Substitutions in a helical minibinder against Solimonas flavodoxin

A loop tryptophan is the most distinctive residue of this site on Solimonas flavodoxin. Around it lie loops bearing arginines, a threonine and a tyrosine, and a helix with a hydrophobic face. The starting binder was a 65-residue miniprotein that met this surface with two helices. All structures and changes in binding here came from computation, and none was measured.

Target: MKKQLVVFYSRTGATRRLAHRLAERLDADVEEIFELHPRRGILRCVFDALSGHEPDIAAPLFKASDYERVIVGSPVWAGRVASPVRSYLVAYSETFREVSFFCTCYRHGFSAFADMASLCDRLPRATLMVLASATDVGASVALDGFVRQLASARR

Starting binder: MSEQARRFAIELILILLLMIIQHFKQGKGPPTYDDLEDMVDSAIDVVYEQMEFERRERRRKEEEQ

This is the structural model for those sequences.
């Protein structure tokens, strides 16, 4: 049984950078989600996120059921989870043992965690919201806190 | 006013309209002032992400030349 898998989607790279920094701290495997039909305009992306669209995604390279912990990362689009992350969670989250979430946004974090928790039908062990504009130091502090939360003993 | 600034202003308005429409489709009744504030913050956030996306695409094209 492998320990940890970090799964993420990123359009601008902010979530990708955070995912890799987190994976280094956790010595985790990393899976990036790819849409089969990318290059949508921003209005289409927003409409799809708001409407709960599930785009076709590439088959994952890693099998999530092989991991004790899956950590799922998404940008926040109009207060919602990014559509490619929705597709991944719908397809594979039933096999997750433990799940945690992280998100990136530019100004204000919202209910994207509620979306992700609902799609997994379970509560995350930990959540993290990081501003895409955060300094390297600020992001490192936030990541260290998240790692401690993941490592903490239950009650 | 620049063409870029006008385009982003239009995108902001359209995103706000989409969010308002979705709110009513969920059967929640009229949005509260707090709901509207959250919608505006979310729409501005989308515009910032699009600005960053376009900046990165412009840099990529310049590097290909």
């Amino acid at each position: 049984m492998k320990k940890q898998l970090v799964v993420f989607y990123s359009r601008t790279g902010a979530t990708r950078r955070l995912a890799h920094r987190l994976a280094e701290r956790l010595d985790a495997d990393v899976e990036e989600i790819f849409e089969l039909h990318p290059r949508r305009g921003i209005l289409r992306c927003v409409f799809d996120a708001l409407s709960g669209h599930e785009p076709d995604i590439a088959a994952p390279l890693f099998k999530a059921s092989d991991y004790e912990r899956v950590i799922v990362g998404s940008p926040v689009w109009a207060g919602r989870v990014a559509s490619p992350v929705r597709s991944y969670l719908v397809a594979y989250s039933e096999t997750f043992r433990e799940v945690s979430f992280f998100c990136t946004c530019y100004r204000h974090g919202f209910s994207a965690f509620a979306d992700m928790a609902s799609l997994c039908d379970r509560l995350p062990r930990a959540t993290l919201m990081v501003l895409a504009s955060a300094t390297d130091v600020g992001a490192s502090v936030a990541l260290d806190g998240f790692v401690r939360q993941l490592a903490s003993a239950r009650r | 006013m620049s063409e870029q600034a006008r385009r982003f202003a239009i995108e902001l308005i359209l995103i706000l309209l989409l969010m308002i429409i979705q709110h009513f489709k969920q059967g929640k009744g009229p949005p509260t002032y707090d709901d509207l504030e959250d919608m505006v913050d979310s729409a501005i956030d989308v515009v910032y992400e699009q600005m960053e996306f376009e900046r990165r695409e412009r840099r990529r094209k310049e590097e290909e030349q």

Substitutions always refer to the binder. Each mutant was made from, and compared with, the parent, meaning the best design up to that point.

1. L18W and I44V changed binder Leu18, which lay against target Phe47, and binder Ile44, which touched target Arg107. The model suggested that the pair left affinity lower than before. The mutant could not be placed reliably, so its contacts were unknown. Tryptophan may have been too bulky, or valine too short.

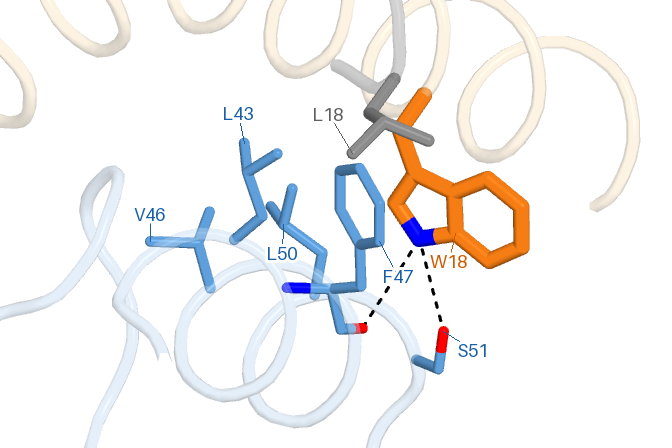
L18W near target Leu43, Val46, Phe47 and Leu50, with the old side chain gray, the new one orange and target residues blue. Throughout, dashed lines are the polar contacts of just the one model drawn; the text counts only contacts that most of the models share.

2. L14F and E49Q replaced Leu14, which touched target Leu43, and Glu49, which hydrogen-bonded to target Trp77 and met Thr12 and Tyr106. Their predicted effect was to leave binding about as it was. Phe14 still reached Leu43, while Gln49 kept the Trp77 bond, added one to the target's Val76 backbone and lost Thr12. Gains and losses may have cancelled.

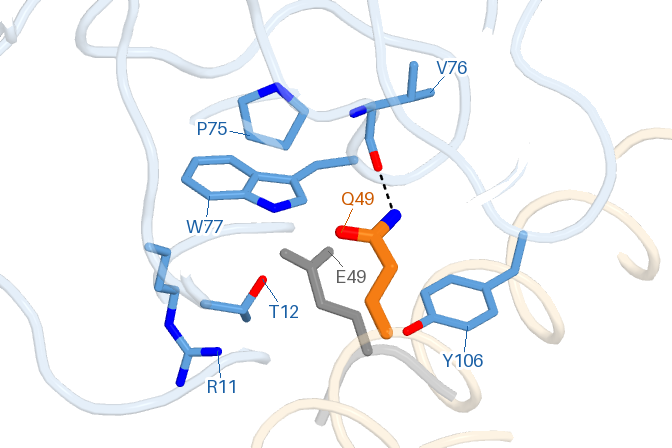
E49Q with target Thr12, Val76, Trp77 and Tyr106.

3. E49F and E52D altered the same Trp77-bonded glutamate and shortened Glu52, which rested on target Thr12. Introduced into the parent, they produced a predicted loss in binding. No dependable arrangement of the complex emerged. Phenylalanine cannot make the glutamate's hydrogen bond, a plausible cost, though Asp52 could also have contributed.

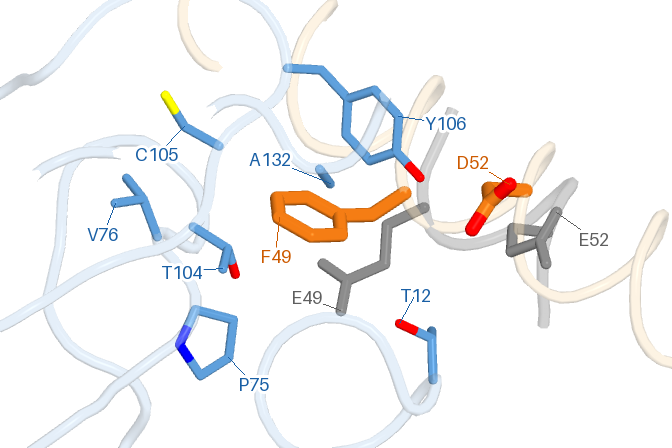
E49F and E52D with target Thr12, Val76, Cys105 and Tyr106.

4. E49Y alone put another ring in place of the glutamate beside target Thr12, Trp77 and Tyr106. The model suggested that affinity stayed about where it was. Tyr49 kept those contacts, including the Trp77 hydrogen bond, and also reached target Arg11 and Ile42, but binder Arg56 lost its bond to the Thr12 backbone. Apparently a ring could fit here, at least one with a polar tip.

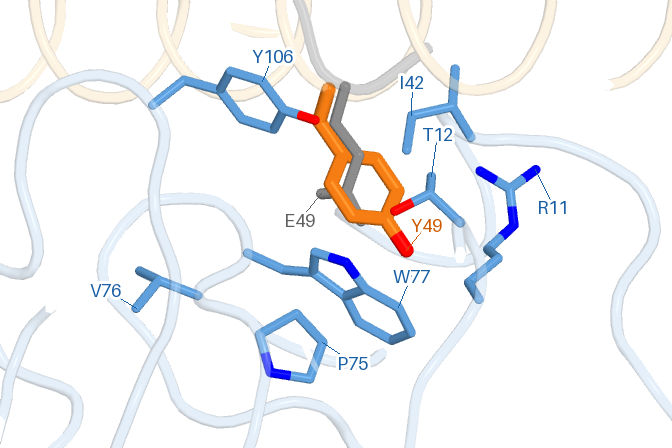
E49Y with target Arg11, Thr12, Ile42, Trp77 and Tyr106.

5. L18M and Q22N changed Leu18, on target Phe47, and Gln22, which touched target Leu50 and hydrogen-bonded to its backbone. What they did to predicted binding was strengthen it, and this mutant became the parent. Met18 spread across target Leu43, Val46 and Phe47, while Asn22 touched Leu50 without the bond. Flexible methionine may have fitted the hydrophobic face better, although neither substitution was tested alone.

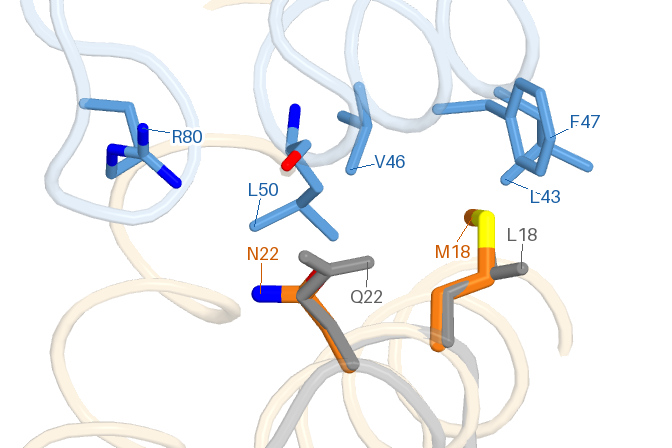
L18M and Q22N with target Leu43, Val46, Phe47 and Leu50.

6. Q50D and F53Y replaced Gln50, which hydrogen-bonded to target Arg11 and touched Ile42, and Phe53, which lay on target Arg11 and Thr12. Together they produced a computed gain in binding and were carried forward. Asp50 formed a salt bridge with Arg11, and Tyr53 kept the ring's contacts. Charge pairing was a likely reason, but the added hydroxyl could also have helped.

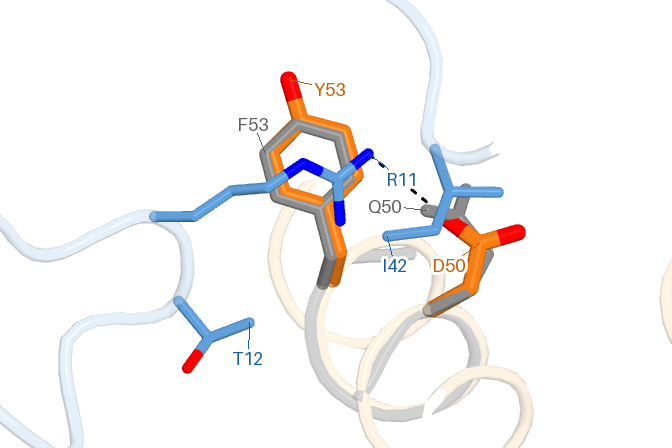
Q50D and F53Y with target Arg11, Thr12 and Ile42.

7. Y48M removed a ring that sat against target Tyr106 and Arg107. The model put affinity about level with the parent's, so Tyr48 stayed. Methionine touched the same residues, although binder Glu49 eased away from target Trp77 and Glu52 from Thr12. A long nonpolar side chain seemed an adequate stand-in for the ring.

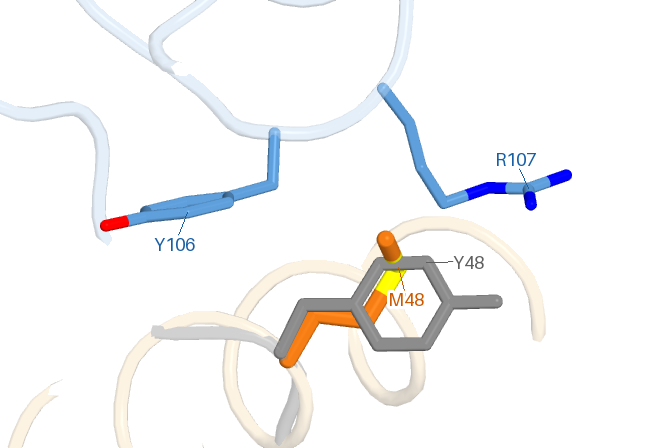
Y48M with target Tyr106 and Arg107.

8. S42A and D50E changed Ser42, which touched target Ala78 and Phe110, and lengthened Asp50, the partner of target Arg11. Their predicted effect was to weaken binding. Ala42 lost Phe110, while Glu50 retained the salt bridge. Either the missing contact or the longer, more mobile acid could have been responsible.

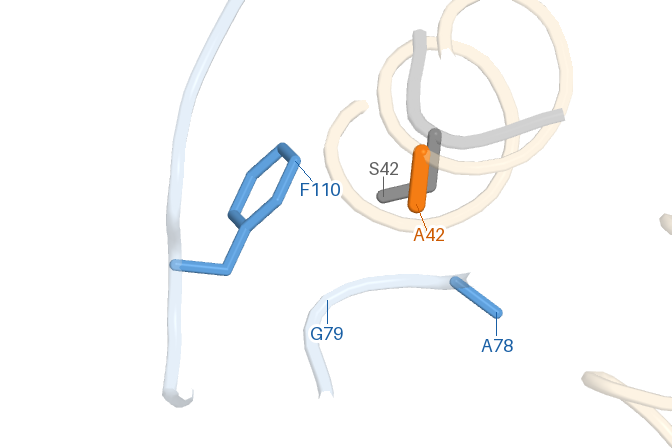
S42A with target Ala78, Gly79 and Phe110.

9. Y53R exchanged the ring lying on target Arg11 and Thr12 for a basic side chain. In the parent, it produced a large predicted loss in binding. Arg53 still touched Thr12 but brought its positive charge close to Arg11. Repulsion, together with loss of the ring's packing, was the probable cause.

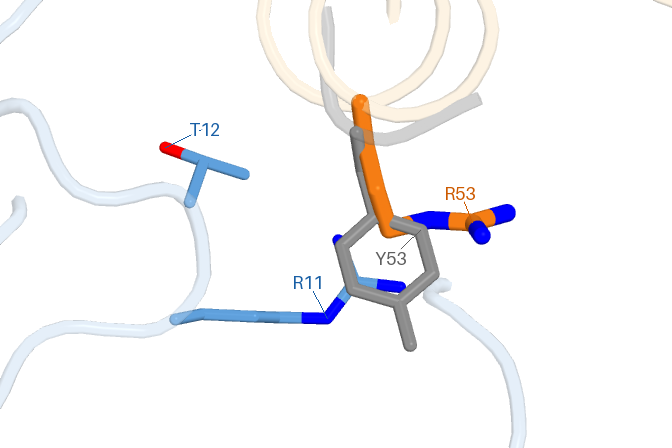
Y53R with target Arg11 and Thr12.

10. S42R and E49V replaced the serine beside target Ala78 and Phe110 and the glutamate bonded to target Trp77. The model suggested that they left affinity far lower than before. Arg42 hydrogen-bonded to target Ser111 and the Ala78 backbone, but Val49 touched only Tyr106, and binder Ile44, Asp45 and Tyr48 all lost packing against target Arg107. The new bonds apparently could not offset the disruption along the helix.

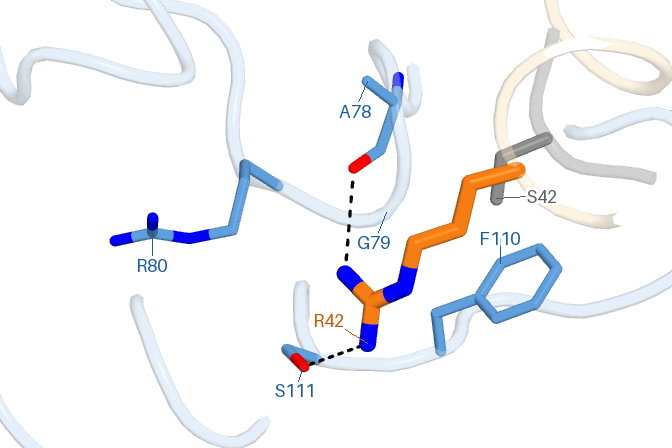
S42R with target Ala78, Gly79, Phe110 and Ser111.

11. D45Q and E52R removed two acids: Asp45, hydrogen-bonded to the backbone of target Tyr106 and Arg107, and Glu52, which touched target Thr12 and Tyr106. Computed binding was greatly weakened. Gln45 kept the bond to Tyr106 but lost Arg107, as did binder Ile44 and Tyr48, and Arg52 found no stable partner. A looser hold on this loop and a more positive charge near an arginine-rich site may both have mattered.

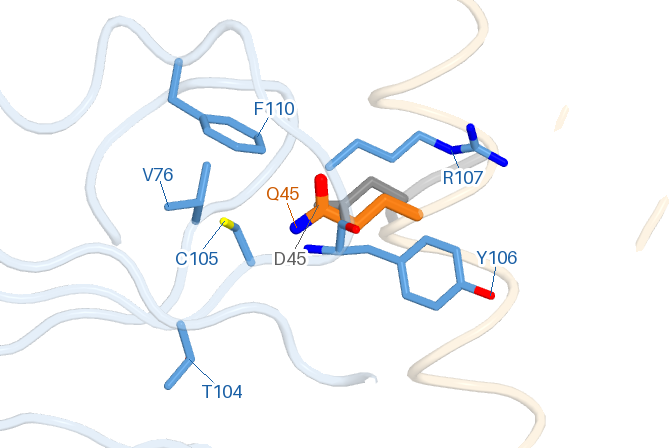
D45Q with target Cys105, Tyr106, Arg107 and Phe110.

12. R56Q changed an arginine that hydrogen-bonded to the target's Thr12 backbone and sat near target Arg17. It produced a predicted gain in binding, giving a new parent. Gln56 preserved the bond without the positive charge, so relief of repulsion was the likely explanation. Binder Asp41 and Asp45 also picked up target His108, with Asp45 giving up its Tyr106 backbone bond.

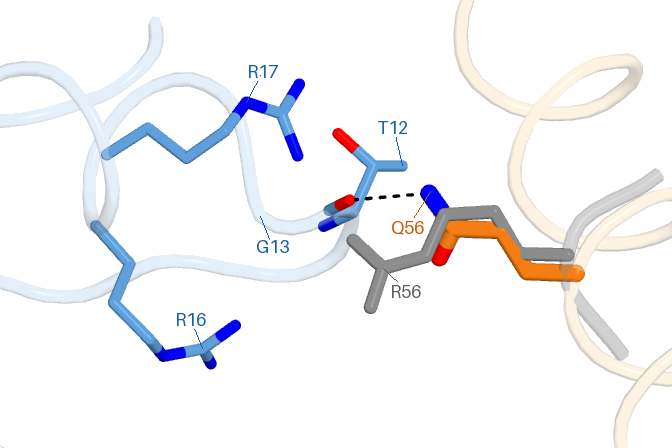
R56Q with target Thr12, Gly13, Arg16 and Arg17.

13. E3K reversed the charge of Glu3, which had no lasting contact with the target. The model suggested that affinity remained about the same. Lys3 made no lasting contact either, and was presumably too distant for its charge to matter.

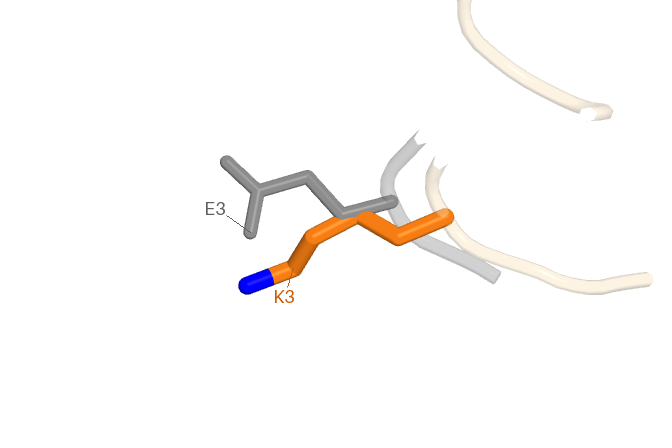
E3K, with no target residue close enough to be drawn.

14. E49Q, this time alone, replaced the glutamate that touched target Thr12 and bonded to Trp77. Its modelled effect was to weaken binding. Gln49 again bonded to target Trp77 and the Val76 backbone, while the Thr12 contact and the binder's contacts with target His108 disappeared. The contacts did not settle why this differed from mutant 2, which had another parent and also carried L14F.

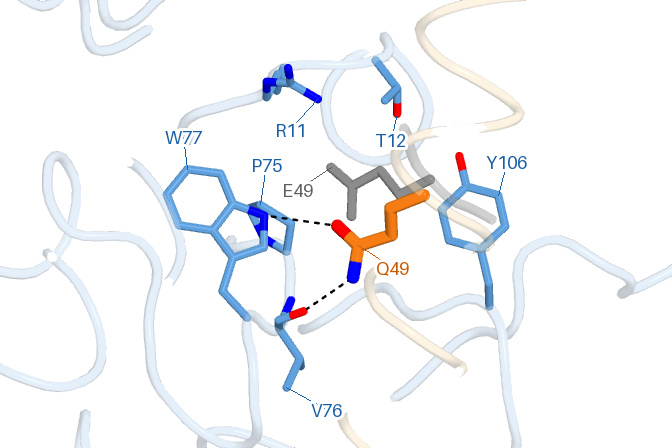
E49Q with target Thr12, Val76, Trp77 and Tyr106.

15. V46T and Y48M changed binder Val46, nestled against target Ile42, Val46 and Trp77, and Tyr48, on target Tyr106 and Arg107. They produced a predicted gain in binding, and both were kept. Thr46 retained Ile42 and hydrogen-bonded to the target's Ala78 backbone, Met48 kept the tyrosine's contacts, and binder Asp45 traded His108 for its earlier Tyr106 bond. Since Y48M alone had changed little in an earlier parent, the threonine hydroxyl was the likelier contributor.

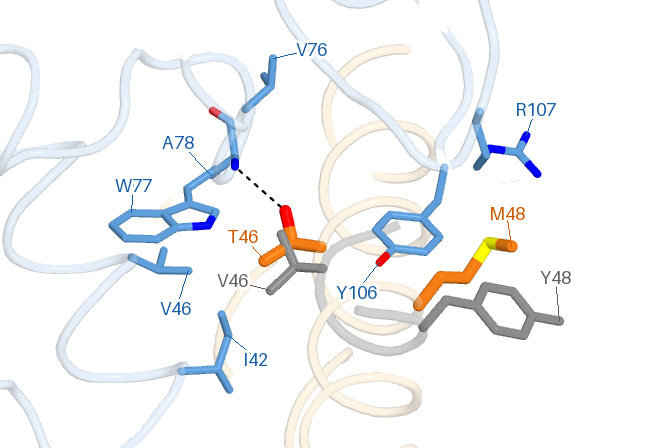
V46T and Y48M with target Ile42, Val46, Trp77, Ala78, Tyr106 and Arg107.

16. N22L and E52L put leucines in place of Asn22, on target Leu50, and Glu52, on target Tyr106. The model suggested that affinity ended up much lower. Leu22 still met Leu50, Leu52 only grazed Tyr106, and binder Met18 lost target Leu43. These modest shifts hardly explained so large a drop, though losing an acid near a basic surface may have contributed.

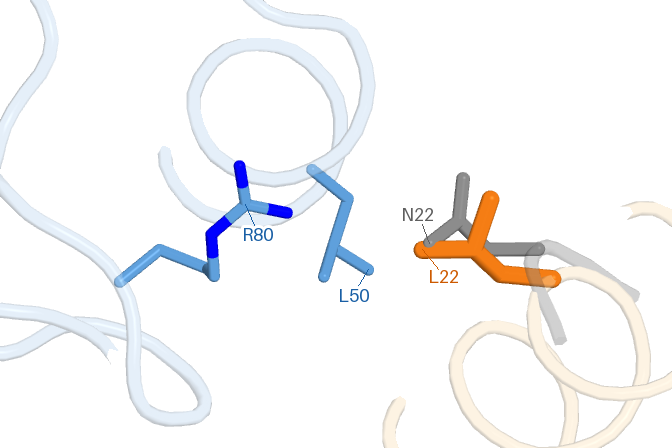
N22L with target Leu50 and Arg80.

17. Y53K and Q56M replaced Tyr53, on target Arg11 and Thr12, and Gln56, bonded to the Thr12 backbone. Their predicted effect was to weaken binding sharply. Lys53 placed a positive charge beside Arg11, and Met56 touched Thr12 without the hydrogen bond. The result echoed Y53R and again suggested repulsion, with the lost bond a possible further cost.

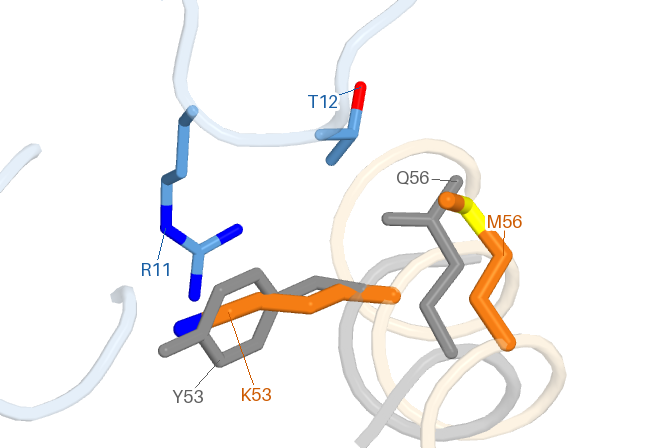
Y53K and Q56M with target Arg11 and Thr12.

18. D38E lengthened an acid that just brushed target Phe110. Introduced into the parent, it produced no net change in computed binding. Glu38 was equally marginal, as might be expected for a conservative swap at the rim.

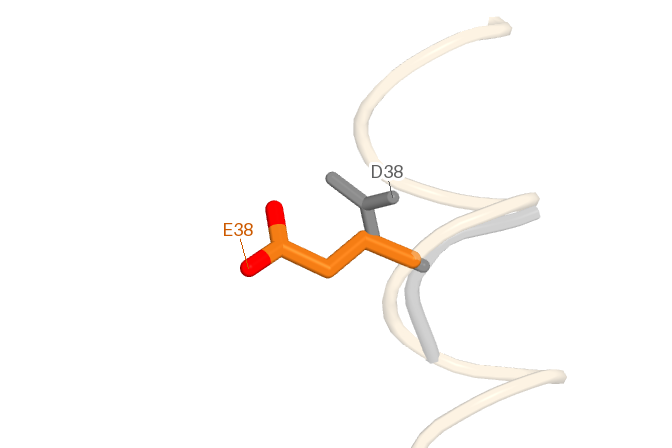
D38E, with no target residue near enough to be shown.

19. E11I and N22H changed Glu11, on target Ile42, and Asn22, on target Leu50. The model suggested that they left affinity about where it was, and the parent stood. Ile11 kept Ile42, and His22 hydrogen-bonded to target Arg80 and the Leu50 backbone, but binder Ile15 lost target Leu43. Bonds at an exposed edge compete with water and may have added little.

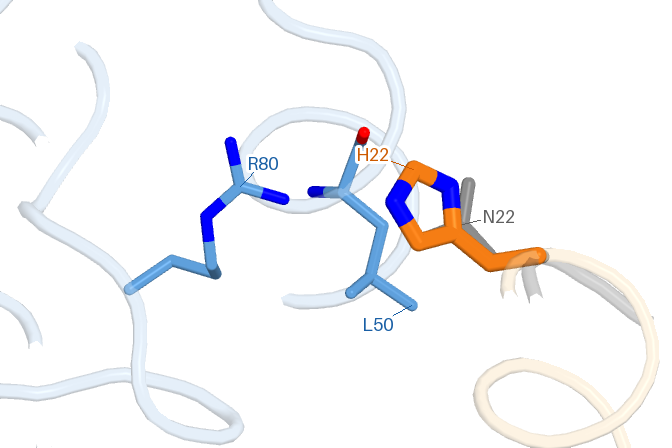
N22H with target Leu50 and Arg80.

The best design overall was mutant 15, carrying L18M, Q22N, V46T, Y48M, Q50D, F53Y and R56Q. It was predicted to bind far better than the starting design, with a confidently modelled interface.

Final binder: MSEQARRFAIELILILLMMIINHFKQGKGPPTYDDLEDMVDSAIDTVMEDMEYERQERRRKEEEQ

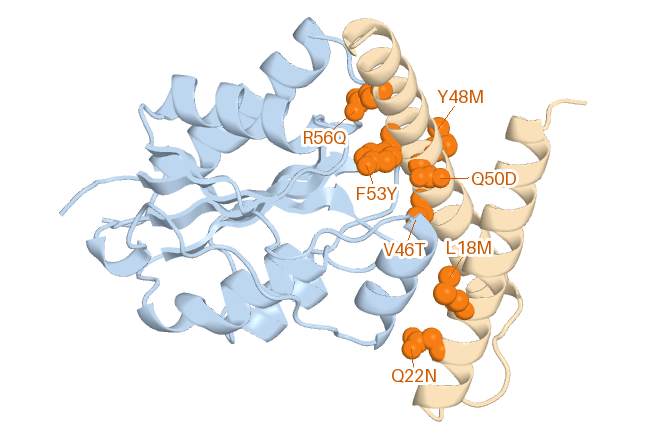
The final complex, with the target pale blue, the binder pale orange and the side chains that differ from the start as orange spheres.

The predictions favored a binder with two kinds of surface. On its first helix, nonpolar Leu14, Ile15, Met18 and Met19 covered the target's Leu43, Val46, Phe47 and Leu50. On its second, acids met the target's loops: Asp41 paired with Arg107, Asp45 held the Tyr106 and Arg107 backbone, Glu49 bonded to Trp77, and Asp50 paired with Arg11. Around these, the favored binder residues were a small serine at 42, threonine at 46 for the target's Ala78 backbone, methionine or tyrosine at 48, an aromatic ring at 53 and neutral glutamine at 56. Position 49 also tolerated tyrosine, whereas positions 3 and 38 mattered little.

The clearest thing to avoid was positive charge at binder positions 53 and 56, near target Arg11 and Arg17. The predictions also disfavored tryptophan at 18, nonpolar side chains at 49, and replacing Ser42, Asp45 or Glu52, though those warnings all rested on paired substitutions.